Side-chain swaps in a minibinder against a DUF2218 domain-containing protein

The target was a DUF2218 domain-containing protein with this sequence: MYSKSVNYKFTSFTSAKIAAGHCTEYLSRHVVKLEMTSLTITVSKESEVSISANFDDISNLKKFDGLVSSLVSELRDAFDFKENNKSSVCVFNYQKETTVDTVKLN

The starting design was a 64-residue minibinder: NPPPPIASVRIEFKGRLIIIRLWSPGNDRESIDLKMIFLEHLLRGIRDLQASGRDVDVEVEISN

Folding the sequences together gives this model.
Amino acid sequence: MYSKSVNYKFTSFTSAKIAAGHCTEYLSRHVVKLEMTSLTITVSKESEVSISANFDDISNLKKFDGLVSSLVSELRDAFDFKENNKSSVCVFNYQKETTVDTVKLN
Amino acid sequence: NPPPPIASVRIEFKGRLIIIRLWSPGNDRESIDLKMIFLEHLLRGIRDLQASGRDVDVEVEISN
Repeated sequence: MYSKSVNYKFTSFTSAKIAAGHCTEYLSRHVVKLEMTSLTITVSKESEVSISANFDDISNLKKFDGLVSSLVSELRDAFDFKENNKSSVCVFNYQKETTVDTVKLN
Repeated sequence: NPPPPIASVRIEFKGRLIIIRLWSPGNDRESIDLKMIFLEHLLRGIRDLQASGRDVDVEVEISN
């Protein structure tokens, strides 16, 4: 499993919320095409937006880097922010069981 | 230490099932508003998957 994380620090909480929504909409269009095993987007009171994506194949992580580059370009048109990027490799297959108690959308 | 998040969305795949997990620390108006912002944008983003005729199920979990 391969992981990519990016963090953006915005100048205001309002900007971070708007940017987080945009990041969510933009990236979710590509989760199947890039074969992401998971995608997580967070916002904090410190005006930080965090994005983490997991992949089984490193080639798809590399495609994700291109997608993030395009996303950053769009964000720069509207916002001022600082960015930090990380990539990692996970060597553990199972550390917890996934269980779902959910309300289905029909 | 990095600040804790006040809202998050997570998308996971289990075969044909797409699991969407929305979290915030409480049930106050700000927490609910953030969850709805994430959900609205997420559903716009994955609309193309459903419109493409792919046989997927979507489940949403909302929590504190």

All structures and outcomes here were computed rather than measured, with effects on binding predicted from modelled interfaces.

The first mutant, S8N, changed a serine in the binder's first strand that lay against target Thr42. Its predicted binding outlook was negative, and the starting design was kept. The mutant could not be placed on the target with confidence, so its contacts were unknown. Asparagine is bulkier than serine and may have fitted less easily beside the target strand.

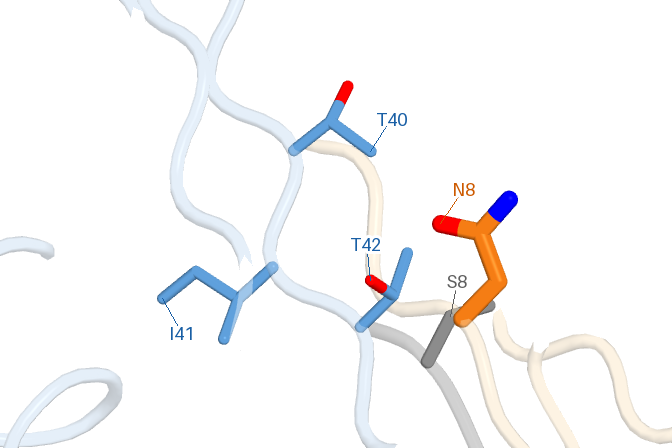
The S8N swap near target Thr40, Ile41 and Thr42, with the old side chain in gray, the new one in orange and the target's residues in blue. Here and below, any dashes link polar atoms that lie close in one sampled model; the text goes by what most predictions agree on, which may be fewer bonds.

Farther along the same strand, E12T replaced a glutamate that only grazed target Thr37 and Ser38. The swap seemed to enhance predicted affinity, and the mutant became the best design so far, carrying Thr12 forward. The threonine settled against target Ser38. Its short, beta-branched side chain suits a strand, so it probably steadied the local backbone as well as making closer contact.

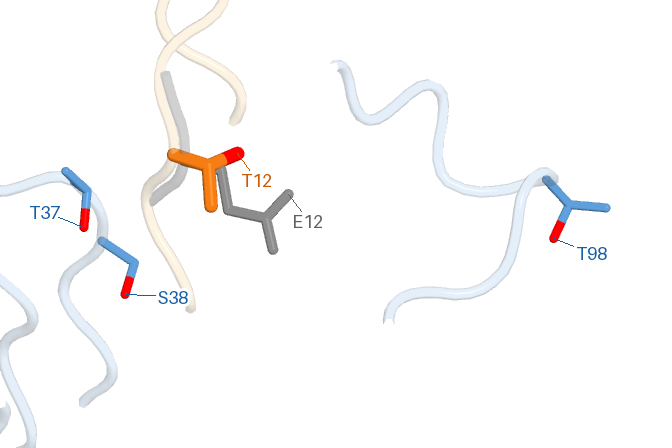
The E12T swap with target Thr37, Ser38 and Thr98.

In the binder's helix, E30S removed a glutamate that touched target Phe13 and formed a salt bridge with target Lys45. It was predicted to be strongly unfavorable for binding and was dropped. No reliable complex emerged. Serine is short and uncharged, so it presumably could neither reach the aromatic ring nor pair with the lysine.

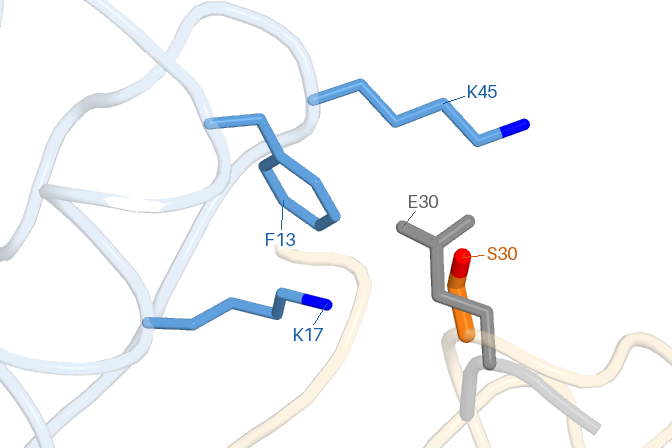
The E30S swap with target Phe13, Lys17 and Lys45.

F13D changed the binder's own Phe13, a first-strand residue that rested on Val31 and Val32 of a target helix. With the best design so far as the baseline, the swap sharply lowered computed affinity, and phenylalanine stayed. The mutant's position on the target was uncertain. A small, charged carboxylate prefers water and was probably a poor substitute for a ring covering two valines.

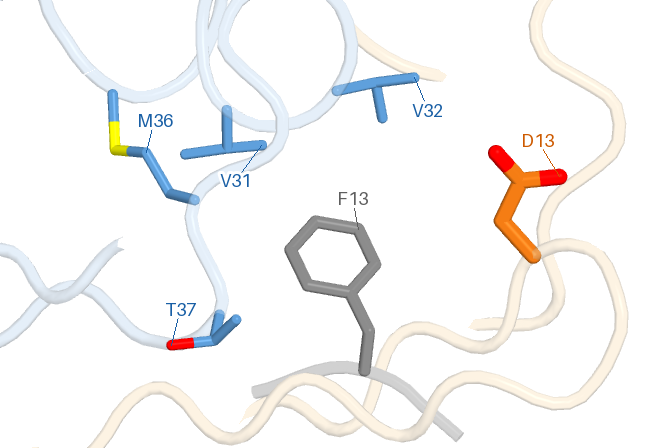
The F13D mutant laid onto the earlier design's pose, with target Val31, Val32, Met36 and Thr37.

A7Q lengthened a first-strand alanine whose backbone was hydrogen-bonded to that of target Val43. The prediction was that it strongly disfavored complex formation, and it was set aside. There was no dependable structure to inspect. Glutamine can make the same backbone bond, so the likelier difficulty was finding room for its long, polar side chain.

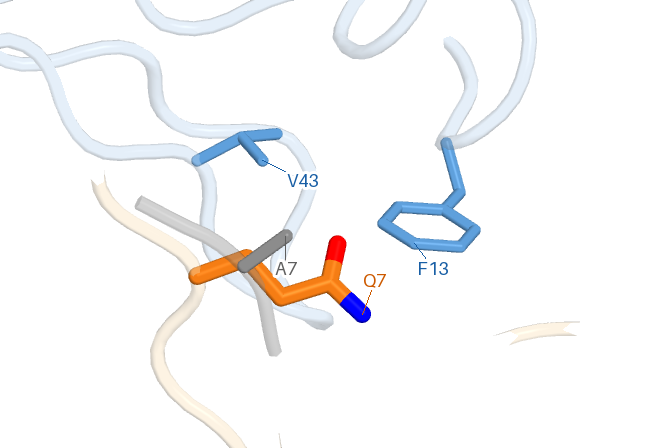
The A7Q swap with target Phe13 and Val43.

I11R replaced a first-strand isoleucine that both nestled against target Leu39 and shared a backbone hydrogen bond with it. The computed binding outlook was strongly negative, so Ile11 remained. The binder found no convincing placement. Arginine would have brought a charge to a hydrophobic contact while giving up a strand-favoring shape, and either change could have disturbed the pairing.

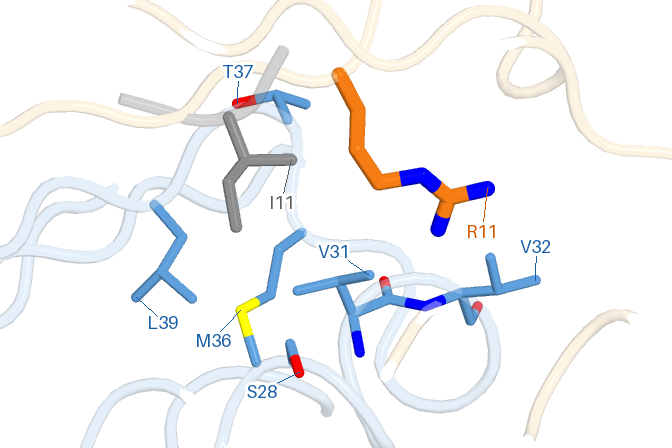
The I11R mutant overlaid on the earlier design's pose, with target residues including Ser28, Val31, Val32 and Leu39.

F13Y added a hydroxyl to the binder ring that lay on target Val31 and Val32. It seemed to diminish modelled affinity greatly and was not kept. Again the contacts could not be assigned with confidence. Since tyrosine preserved the ring, aromatic character alone was evidently insufficient. Together with F13D, the result suggested that this patch tolerated polar groups poorly, although the hydroxyl may also have lacked room.

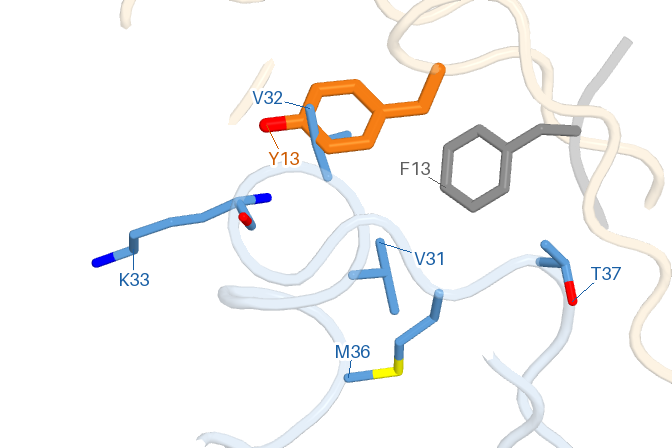
The F13Y mutant laid onto the earlier design's pose, with target Val31, Val32, Lys33, Met36 and Thr37.

I6M altered a first-strand residue that touched target Phe13, Ser44 and Lys45 and made a backbone hydrogen bond with target Val43. It was computed to be highly unfavorable for binding, and isoleucine was retained. No trustworthy arrangement of the two chains was obtained. Methionine is also hydrophobic, but it is unbranched and flexible, which suggested that the compact shape of isoleucine mattered here.

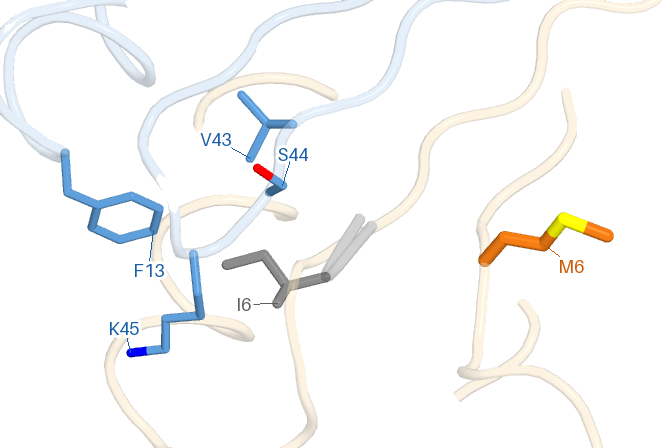
The I6M mutant superimposed on the earlier design's pose, with target Phe13, Val43, Ser44 and Lys45.

In the loop leading into the first strand, P4E replaced a proline that only brushed target Ser44. Relative to the best design so far, it raised predicted affinity by a large margin, and Glu4 was carried forward with Thr12. The new residue made a backbone-to-backbone hydrogen bond with target Lys45, lay against that lysine and formed a salt bridge with it. It also made a backbone hydrogen bond to target Glu46, despite their like charges.

Elsewhere, binder Leu49 gained contact with target Arg29. Binder Pro3 and Pro5 lost their respective contacts with target Glu46 and Thr42, and binder Glu30 gave up its salt bridge to target Lys45. Proline has a constrained backbone and no amide hydrogen, so replacing it plausibly let the pairing between the chains extend into the loop. This mutant alone could not separate that effect from the added charge.

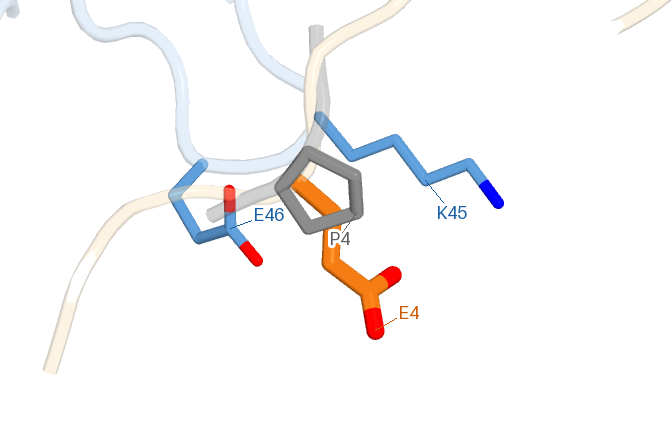
The P4E swap with target Lys45 and Glu46.

V9L enlarged a first-strand valine that met target Ile41 through both packing and a backbone hydrogen bond. It was expected to disfavor complex formation strongly and was discarded. The modelled complex was too uncertain to read. Leucine is longer and branches farther from the backbone, so it may have crowded a site that valine filled neatly.

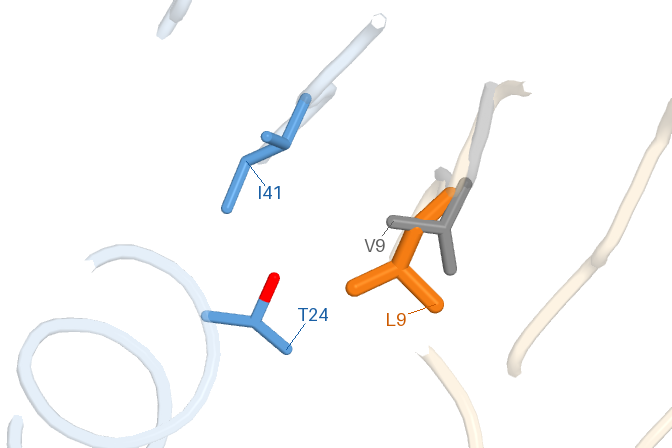
The V9L swap with target Thr24 and Ile41.

L34N put a polar amide in place of a leucine on the binder's helix that leaned on target Lys17 and Val43. The predicted binding outlook was much poorer, and Leu34 stayed. Asn34 scarcely reached target Lys17 and no longer met Val43. Binder Glu30, Phe38 and Leu49 also lost contact with target Phe13, Ile41 and Arg29, respectively, while binder Ile6 gained target Val43 and binder Arg10 gained target Thr40. The losses all lay along the binder's helix, suggesting that the nonpolar leucine had helped to seat it.

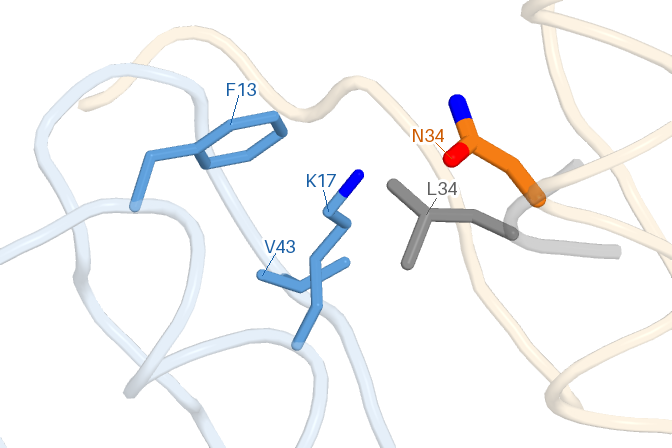
The L34N swap with target Phe13, Lys17 and Val43.

S8T added a methyl group to the first-strand serine beside target Thr42. It was predicted to be very unfavorable for binding and was not adopted. No clear binding mode emerged. Threonine usually suits strands, but both it and asparagine are larger than serine, so limited room was a possible explanation for both results.

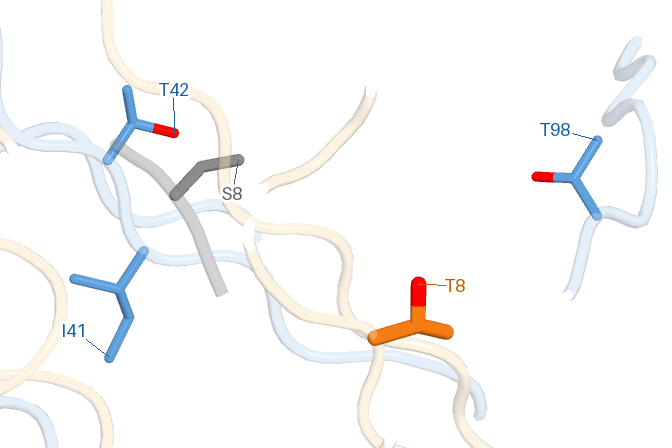
The S8T mutant laid onto the earlier design's pose, with target Ile41, Thr42 and Thr98.

In the binder's second strand, R21I replaced an arginine that had no consistent contact with the target. Compared with the best design so far, it lowered computed affinity steeply, and arginine was kept. The mutant could not be positioned reliably, and the contacts did not explain the result.

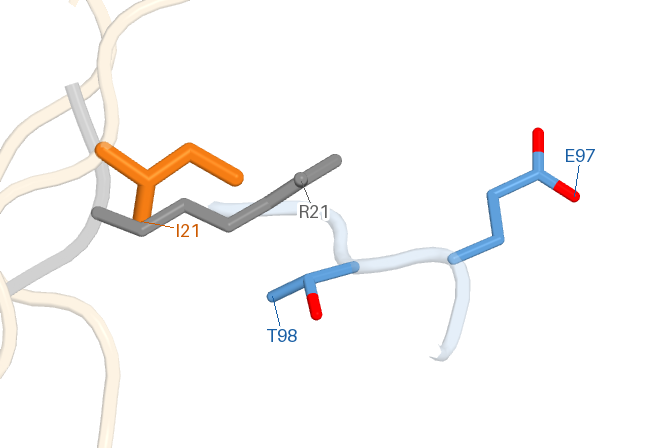
The R21I swap with target Glu97 and Thr98.

R54Y changed an arginine, in the loop after the binder's helix, that rested on target Val32. It appeared to enhance predicted affinity greatly, and Tyr54 joined Glu4 and Thr12 in the best design so far. Tyrosine lay on the same valine, and binder Leu42 gained contact with target Ser28. A broad, rigid ring probably covered the hydrophobic valine better than a flexible, charged chain had.

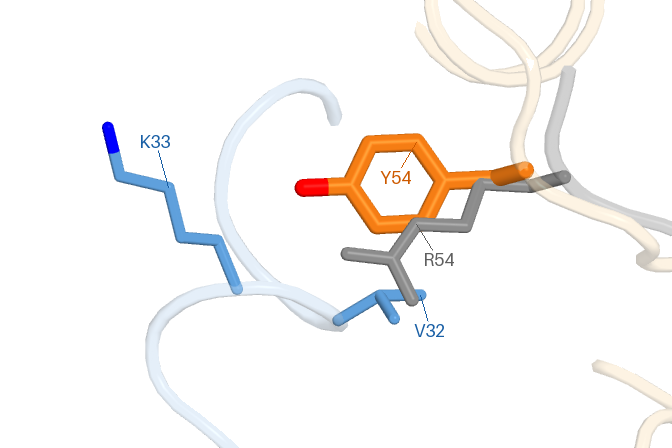
The R54Y swap with target Val32 and Lys33.

R21M placed methionine at the second-strand position where arginine made no lasting target contact. It was predicted to disfavor complex formation heavily and was dropped. Met21 likewise had no regular partner on the target. Binder Phe38 gained target Ala20 and Val43, and binder Leu49 gained target Val32, but binder Glu4 lost its packing and salt bridge with target Lys45 and its hydrogen bond to target Glu46. Since both hydrophobic replacements fared badly, Arg21 may have acted indirectly, through the binder's fold or surface charge.

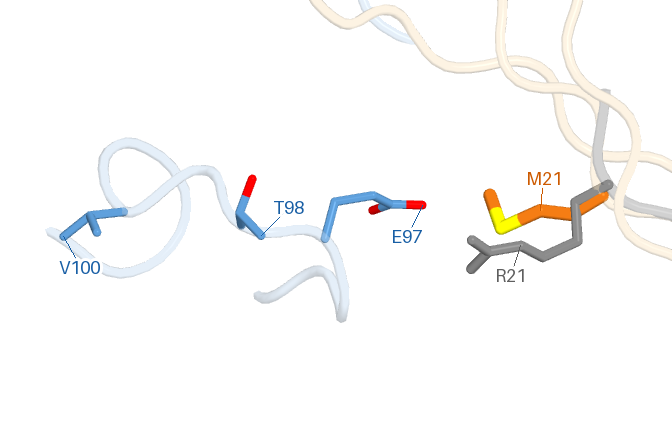
The R21M swap with target Glu97, Thr98 and Val100.

E4K reversed the charge of the binder's loop glutamate, which had packing and a salt bridge with target Lys45 and backbone hydrogen bonds to target Lys45 and Glu46. The predicted binding outlook was about neutral, so Glu4 remained. Lys4 kept both hydrogen bonds and avoided the like-charge pairing with target Glu46, but lost the packing and salt bridge. Binder Pro3 gained target Glu48, while binder Leu42 lost target Ser28. That opposite charges served about equally well suggested that the advantage over proline came mainly from the backbone.

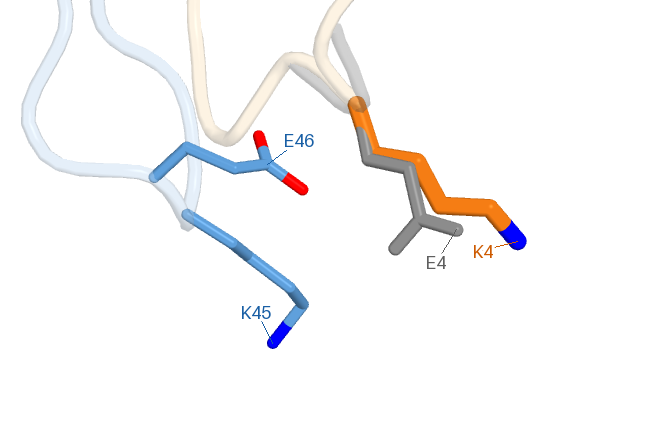
The E4K swap with target Lys45 and Glu46.

The best design overall was P4E+E12T+R54Y, which had a confidently modelled interface and was predicted to bind far better than the start. Its sequence was: NPPEPIASVRITFKGRLIIIRLWSPGNDRESIDLKMIFLEHLLRGIRDLQASGYDVDVEVEISN

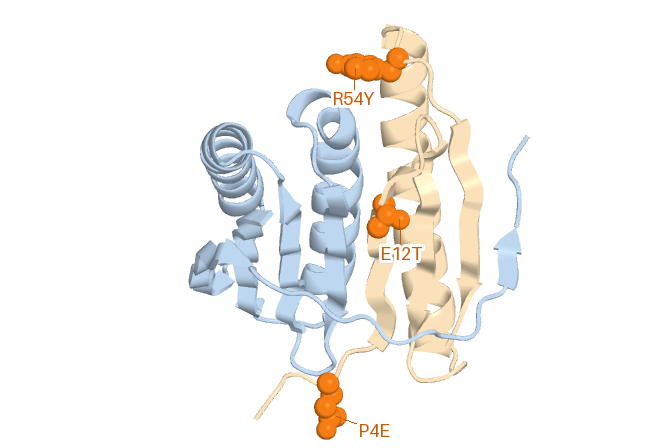
The whole final complex, with the target in pale blue, the binder in pale orange and the side chains that differ from the start as orange spheres.

For this target, the predictions favored a binder strand paired backbone to backbone with target Leu39, Ile41 and Val43. That strand did best with beta-branched hydrophobic residues at Ile6, Val9 and Ile11, small residues at Ala7 and Ser8, and threonine at position 12. Just before it, position 4 benefited from a backbone able to bond with target Lys45, with either charge accepted. Around target Val31 and Val32, the preferred binder residues were a nonpolar phenylalanine at position 13 and a tyrosine at position 54.

On the binder's helix, the predictions favored keeping Glu30 and the hydrophobic Leu34. Binder Phe38 and Leu42 lay on target Thr24, binder His41 and Arg44 bonded with target Glu25, and binder Asp48 paired with target Arg29, although no swap tested these positions. The changes to avoid were polar groups at binder positions 11, 13 and 34, extra bulk at 7, 8 and 9, methionine at 6, proline at 4, serine at 30, and hydrophobic replacements for Arg21.